Biochemist: The target is a Gp138 N-terminal domain-containing phage protein from Chitiniphilus eburneus. Its site is a patch of strands and loops, and the binder is an antibody Fv.

Target: MIGYDNRLIDAMLSGVLAALDGASNPAKVAIYPAPRPADGVPNAAPLVTVPLARPAGTVATGKLTLAPSADGLVLVEGDPAWCRICDGNDRLLLVADVAPQSAPGNAEIILNAERLYAGGAVRIVSGEIAPHG

Starting Fv: VH: DVQLQESGPSLVKPSQTLSLTCSVTGDSITSDAWSWIRKFPGNRLEYMGYVAYDGRTGYNPSLKSRISITRDTSKNQYYLDLNSVTTEDTATYYCANAFLYYWGQGTLVTVSA VL: DIVLTQSPATLSVTPGNSVSLSCRASQSIEDVLHWYQQKSHESPRLLIKYATELESGIPSRFSGSGSGTDFTLSINSVETEDFGMYFCQQGRKHPKTFGGGTKLEIK

Modelled complex:
Amino acid sequence: MIGYDNRLIDAMLSGVLAALDGASNPAKVAIYPAPRPADGVPNAAPLVTVPLARPAGTVATGKLTLAPSADGLVLVEGDPAWCRICDGNDRLLLVADVAPQSAPGNAEIILNAERLYAGGAVRIVSGEIAPHG
Amino acid sequence: DVQLQESGPSLVKPSQTLSLTCSVTGDSITSDAWSWIRKFPGNRLEYMGYVAYDGRTGYNPSLKSRISITRDTSKNQYYLDLNSVTTEDTATYYCANAFLYYWGQGTLVTVSA
Amino acid sequence: DIVLTQSPATLSVTPGNSVSLSCRASQSIEDVLHWYQQKSHESPRLLIKYATELESGIPSRFSGSGSGTDFTLSINSVETEDFGMYFCQQGRKHPKTFGGGTKLEIK
Repeated sequence: MIGYDNRLIDAMLSGVLAALDGASNPAKVAIYPAPRPADGVPNAAPLVTVPLARPAGTVATGKLTLAPSADGLVLVEGDPAWCRICDGNDRLLLVADVAPQSAPGNAEIILNAERLYAGGAVRIVSGEIAPHG
Repeated sequence: DVQLQESGPSLVKPSQTLSLTCSVTGDSITSDAWSWIRKFPGNRLEYMGYVAYDGRTGYNPSLKSRISITRDTSKNQYYLDLNSVTTEDTATYYCANAFLYYWGQGTLVTVSA
Repeated sequence: DIVLTQSPATLSVTPGNSVSLSCRASQSIEDVLHWYQQKSHESPRLLIKYATELESGIPSRFSGSGSGTDFTLSINSVETEDFGMYFCQQGRKHPKTFGGGTKLEIK
């Protein structure tokens, strides 16, 4: 069983961050309802896509903390459950769980709302990525 | 800094179509979503609708099929069309981003015979 | 539609005193409530977003609180430039809606 030091984990996550920032457009978080497909390939359009800043986040102490740059305009009504975290060319880098702030569980992406309604606003309250599990 | 400027006629006759333009400077229109709001005499504000960054729209049900919001990404402009107006559509019309964080200065449109 | 009820409709205050303006939603809007100031012949100016976040460039005498259905805008030590209309606005559910406004005027 391999154990990783935080300095190595931070180096690995810095590579993820560099990939997120590698396109001319900002990276983004595309949010979907359940179920989360095993292969991470969605069968429908996302409920909302939230853009990230440049840089897309910061890496410290074994985690990548994402930096949203704007709110999301919800385009499809639904209950968020998971997301694709993509670079500015829509190339997938990460798949993660999504939960509301009222019931965050162990989700990596926390939103300020439970159910999303078309035309409404949503924001990512926190987004933290750690390579374990 | 993003700036929004409304333009169009200040007087429209009943039953005609009210058409307004919002010119956006300081950012690409495709990087955000955009909306129209109006303020009636008596200080009542009404959200009219939006056009999203992918071109999809959402309209206030109170306006039903009378409203159309469109955009021209090559001109960095978006538009309001309100059909079959009446004197009750007299208002100051504002463009804003979809989250209403920044607004144009507004343009008064009077509907009068 | 989500109805926002603002009270009082008019609030008379002597400069230097503090005031609180109320906004109540007809159903929970979580924290998606924004506050605007509008002076005569101007467009609305964003003061507070998401109930409590002071917008850049807005004086620290403004603050917001609340969540769910009950929200408050507070102005500590009102200044003469603060007189005008104040609106709350919900962005949780389409269509976005505004309160009827509170007029803040000199006593």

Structural biologist: All structures and binding outcomes here are computed, not measured. Numbering is sequential along each chain; H: marks heavy, L: light, and target residues have no prefix. Initially, the heavy chain covers L73 and L75, the light chain meets N112, Y117 and R123, and both reach D71. Each design is built on the reference, the best so far.

Biochemist: What do Y to R at position L:50 and K to Y at L:96 do to the complex?

Structural biologist: Weaken it greatly, by prediction. L:Y50 hydrogen-bonds to D71 and lies against R123. Arginine forms a salt bridge with D71 but brings positive charge near R123, a possible cost. L:Y96 preserves the hydrogen bond to G119's backbone.

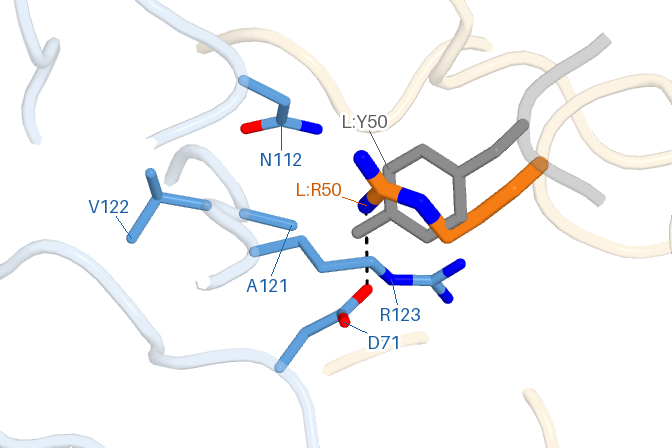
Y to R at L:50 near D71 and R123, with the old side chain gray, the new orange and target residues blue. Dashes in these pictures mark polar contacts in a single prediction; a bond that most other predictions lack is treated as absent in the text.

Biochemist: Characterise F to D at H:99 with K to L at L:93.

Structural biologist: Severely impaired predicted binding, with no reliable placement of the Fv. H:F99 rests on D71, G72, L73 and A121, where a carboxylate probably suits neither the greasy surface nor the neighbouring acid. The other edit replaces a lysine touching Y117.

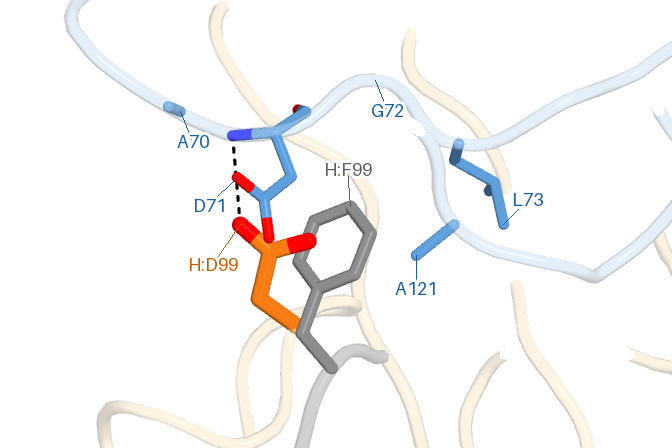
F to D at H:99, with D71, G72, L73 and A121.

Biochemist: Y to E at L:50 and K to R at L:96: keep or toss?

Structural biologist: Toss; modelled binding worsens sharply. Glutamate replaces the hydrogen bond to D71 with likely repulsion, and L:D31 loses its bond to N112. L:R96 still bonds to G119. Between an acid and a base, either charge at L:50 may face a conflict.

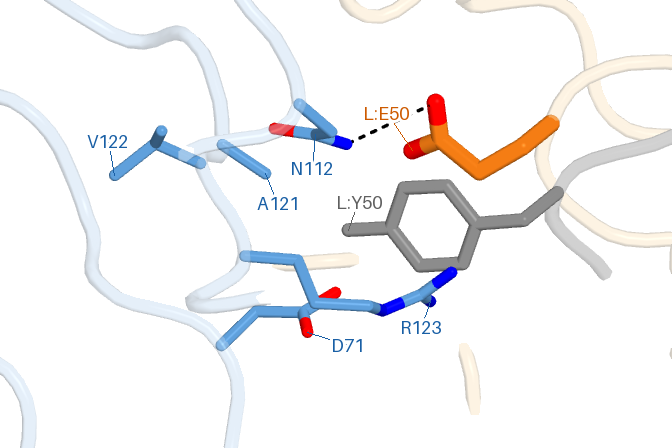
Y to E at L:50, with D71 and R123.

Biochemist: Is binding diminished by E to P at L:30 with K to Y at L:93?

Structural biologist: Yes, heavily, in a prediction that leaves the pose uncertain. L:E30 touches A113 and hydrogen-bonds to E114's backbone. Proline might distort that loop, or tyrosine might crowd Y117.

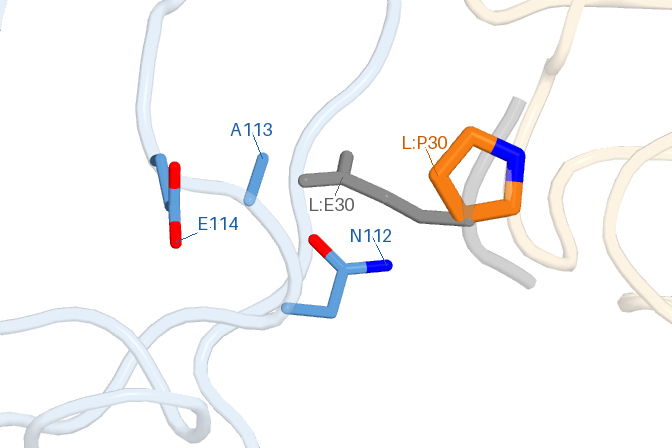
E to P at L:30, with N112, A113 and E114.

Biochemist: Can D to Y at H:54 with Y to F at L:50 out-bind the reference?

Structural biologist: No, they are predicted to tie, so the reference stays. L:F50 lacks the hydrogen bond but packs against D71, N112 and R123, suggesting the ring matters more than its hydroxyl. H:54 goes from grazing L75 to no lasting contact.

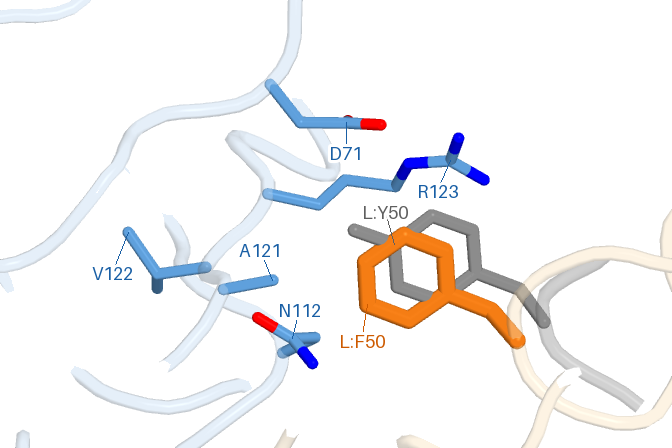
Y to F at L:50, with D71, N112 and R123.

Biochemist: What do Y to P at H:50 and A to Y at H:52 do?

Structural biologist: Weaken the computed complex drastically, leaving its arrangement unclear. Proline removes a ring covering L73 and G119 and may disturb the backbone, while tyrosine may not fit where H:A52 meets L75.

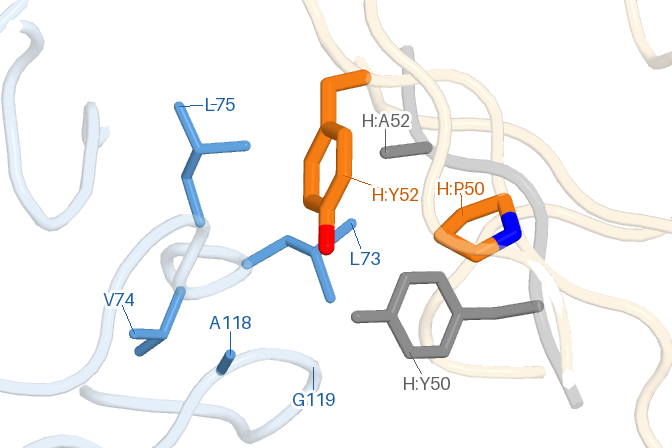
Y to P at H:50 and A to Y at H:52, with L73, L75 and G119.

Biochemist: Characterise Y to V at L:50 with K to L at L:93.

Structural biologist: Greatly impaired predicted binding, without a trustworthy pose. Valine is probably too short to span D71 and R123. However, both designs with leucine at L:93, beside Y117, fare badly, so it may contribute.

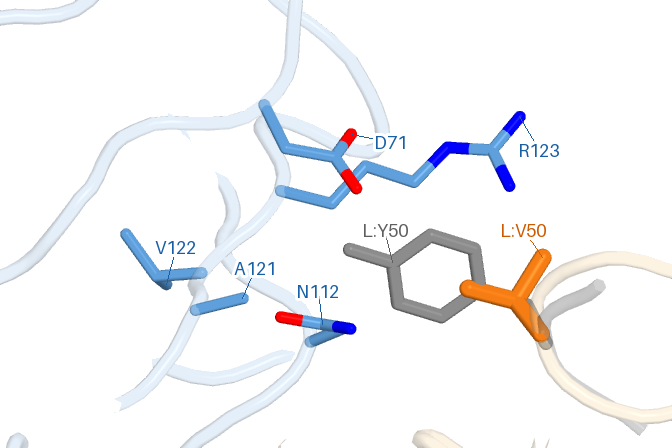
Y to V at L:50, with D71 and R123.

Biochemist: Y to W at H:50 and R to V at L:92: keep or toss?

Structural biologist: Either; expected binding hardly moves, and the reference stands. Tryptophan retains L73 and G119 and reaches L75, while valine only brushes Y117, which arginine leans on. A gain and a loss may cancel.

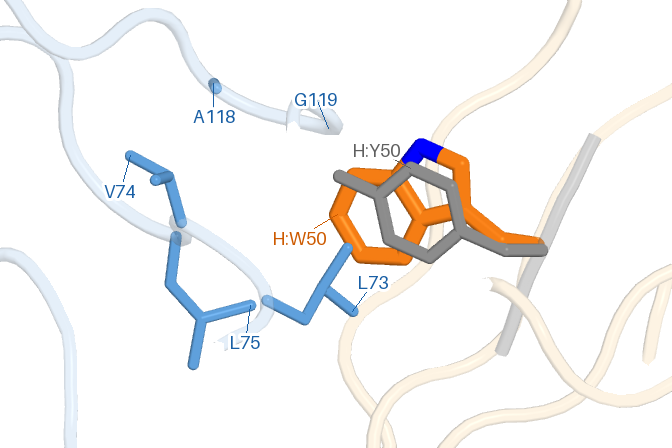
Y to W at H:50, with L73, L75 and G119.

Biochemist: Is binding diminished by V to I at L:32 with R to H at L:92?

Structural biologist: No, it is greatly enhanced in the prediction, and this becomes the reference. Valine only grazes A121, whereas the larger isoleucine sits against it. Histidine keeps the Y117 contact, and L:D31 now also packs against N112. A snugger fit is plausible, but the credit belongs to the pair.

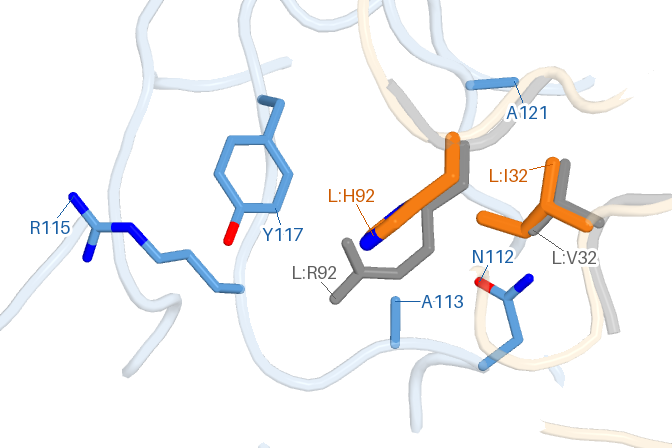
V to I at L:32 and R to H at L:92, with N112, Y117 and A121.

Biochemist: Can Y to R at H:50 with D to S at H:54 out-bind that reference?

Structural biologist: No, its predicted binding falls far short. Arginine scarcely reaches L73 and G119, and H:R56 slips off L75. H:54 has little contact before or after, so I suspect the loss of a ring on that nonpolar patch.

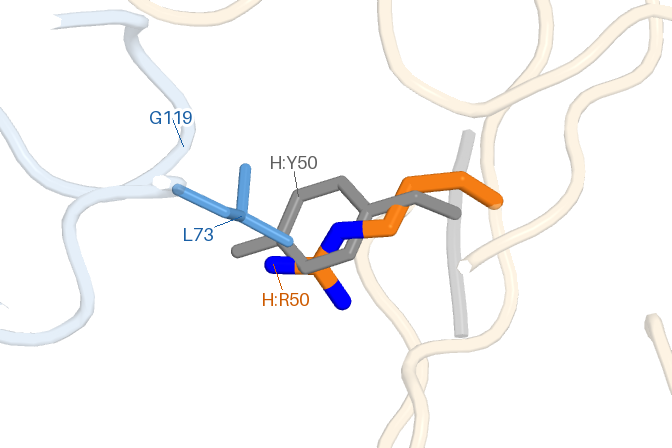
Y to R at H:50, with L73 and G119.

Biochemist: What do I to V at H:29 and G to A at L:91 do?

Structural biologist: Nothing notable to predicted binding, so neither is retained. H:29 stays off the target. L:91 hydrogen-bonds to A121 backbone to backbone, which alanine does as well as glycine.

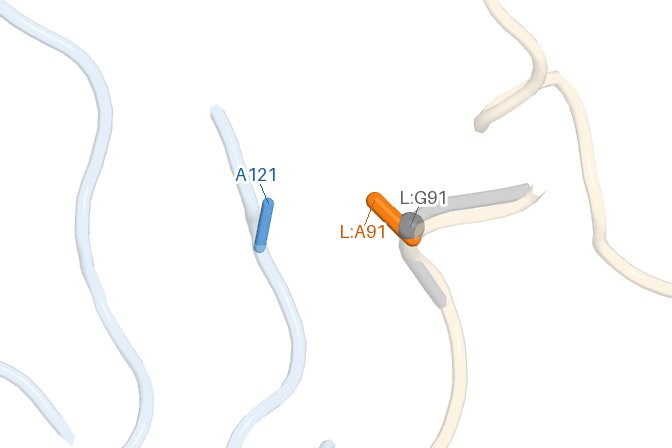
G to A at L:91, with A121.

Biochemist: Characterise A to I at H:33 with F to W at H:99.

Structural biologist: Badly impaired modelled binding, and no dependable pose. H:A33 skims L73 and H:F99 presses on it, so enlarging both may overfill that space.

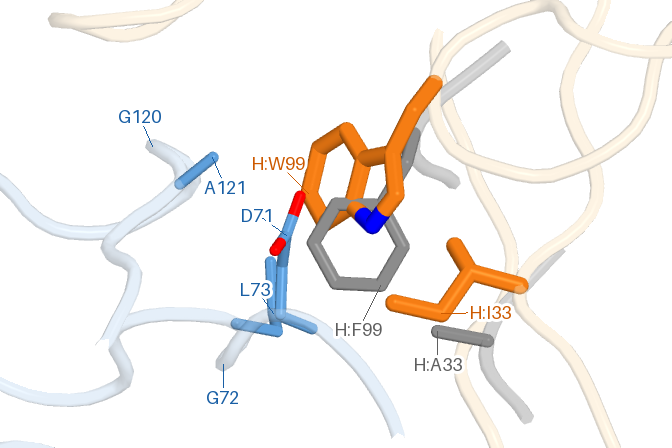
A to I at H:33 and F to W at H:99, with D71, L73 and A121.

Biochemist: E to D at L:30 and K to L at L:96: keep or toss?

Structural biologist: Either; computed binding is about level, so the reference stays. Aspartate preserves the contacts with A113 and E114's backbone, though near E114's negative charge. Leucine gives up the hydrogen bond to G119, which therefore looks dispensable.

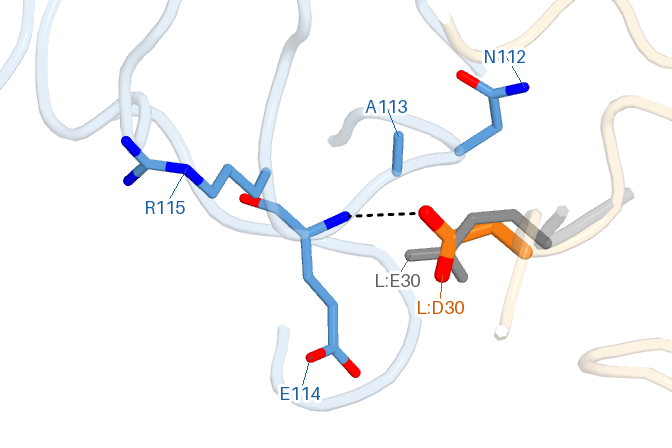
E to D at L:30, with A113 and E114.

Biochemist: Is binding diminished by G to L at H:58 with K to L at L:96?

Structural biologist: No, predicted binding is enhanced, and both enter the reference. H:L58 reaches A118, where glycine offers no side chain, and L:H94 gains a backbone hydrogen bond to A118. L:L96 again just skims G119. The extra hold on A118 may help, though neither edit appears alone.

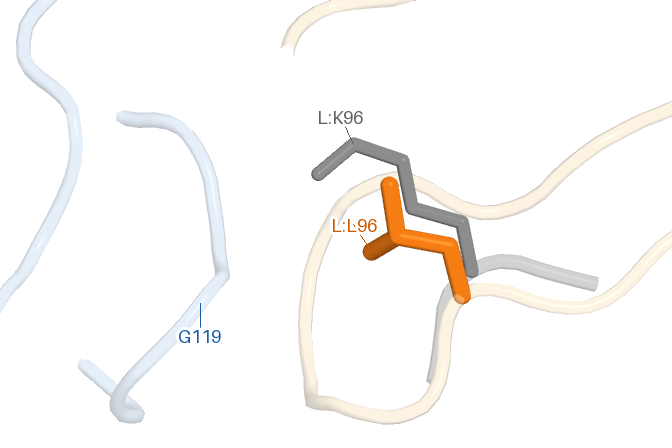
K to L at L:96, with G119.

Biochemist: Can F to L at H:99 with D to L at L:31 out-bind the reference?

Structural biologist: Yes, by prediction, making it the new reference. H:L99 keeps D71, L73 and A121 but leaves G72. L:L31 packs against N112 without aspartate's hydrogen bond. H:A98 settles onto L73 and H:Y101 onto D71, while L:I32 loses A121. These mixed shifts don't clearly explain the gain.

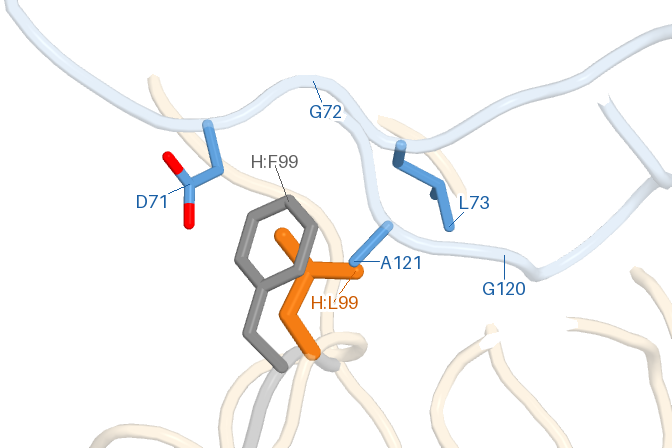
F to L at H:99, with D71, G72, L73 and A121.

Biochemist: What do Y to L at L:50 and K to S at L:93 do?

Structural biologist: Weaken the modelled complex. L:Y50 by now bonds to D71 and covers N112, A121 and R123; leucine keeps only R123. L:S93 still touches Y117, so the missing ring is the likelier cause.

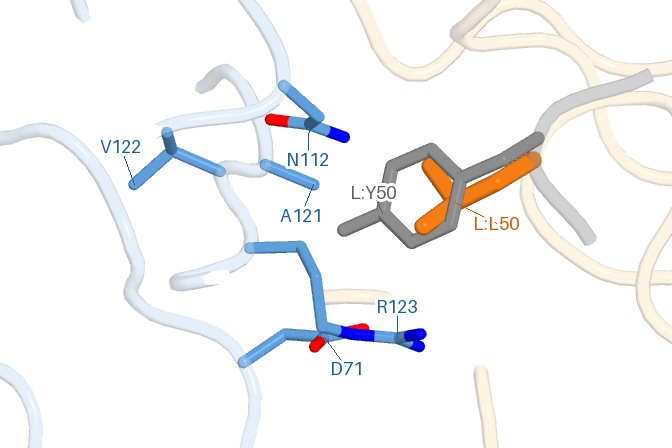
Y to L at L:50, with D71, N112, A121 and R123.

Biochemist: Characterise L to S at H:58 with Y to N at H:101.

Structural biologist: Impaired predicted binding. Both shorter side chains apparently fall out of reach: H:58 loses A118, and H:101 loses its packing and hydrogen bond with D71. A new salt bridge from L:K49 to D71 doesn't seem to compensate.

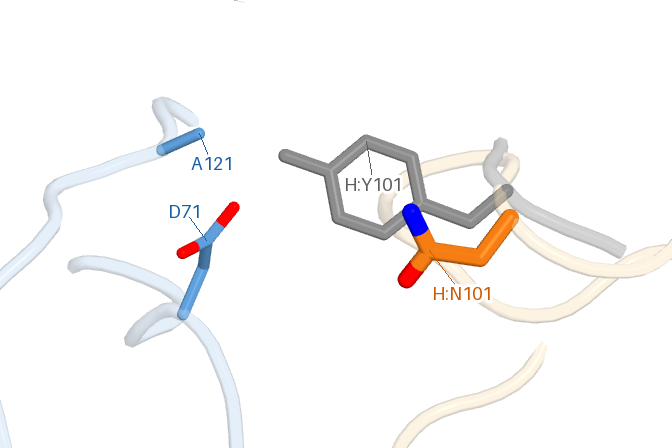
Y to N at H:101, with D71 and A121.

Biochemist: Which design is best overall?

Structural biologist: The last reference, with a confidently modelled interface and far better predicted binding than the start. It carries H:L58, H:L99, L:L31, L:I32, L:H92 and L:L96.

Final Fv: VH: DVQLQESGPSLVKPSQTLSLTCSVTGDSITSDAWSWIRKFPGNRLEYMGYVAYDGRTLYNPSLKSRISITRDTSKNQYYLDLNSVTTEDTATYYCANALLYYWGQGTLVTVSA VL: DIVLTQSPATLSVTPGNSVSLSCRASQSIELILHWYQQKSHESPRLLIKYATELESGIPSRFSGSGSGTDFTLSINSVETEDFGMYFCQQGHKHPLTFGGGTKLEIK

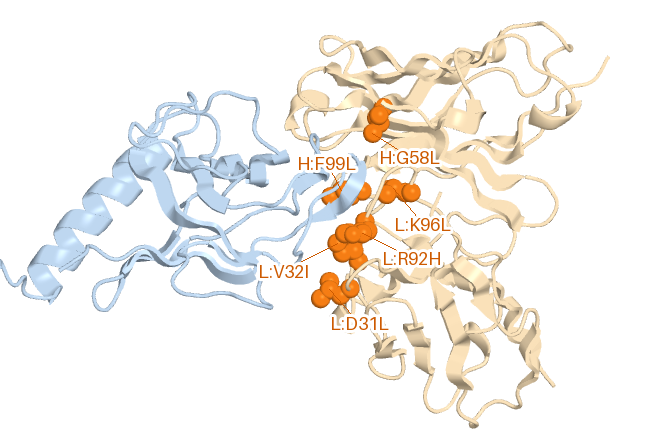
The final complex, target pale blue and binder pale orange, with side chains changed from the start as orange spheres.

Biochemist: What does this target want from a binder?

Structural biologist: With the caution that edits come in pairs, the predictions favor an uncharged aromatic at L:50 between D71 and R123, another at H:50 over L73 and G119, and tyrosine at H:101 against D71. They favor moderate hydrophobic side chains at H:99 on L73, H:58 on A118, and L:31 and L:32 near N112 and A121, plus histidine at L:92 on Y117. L:91 and L:94 supply backbone hydrogen bonds, and L:E53 pairs with R123. They argue against charge at L:50, H:50 or H:99, proline at L:30 or H:50, losing the L:50 ring, and enlarging H:33 and H:99 together.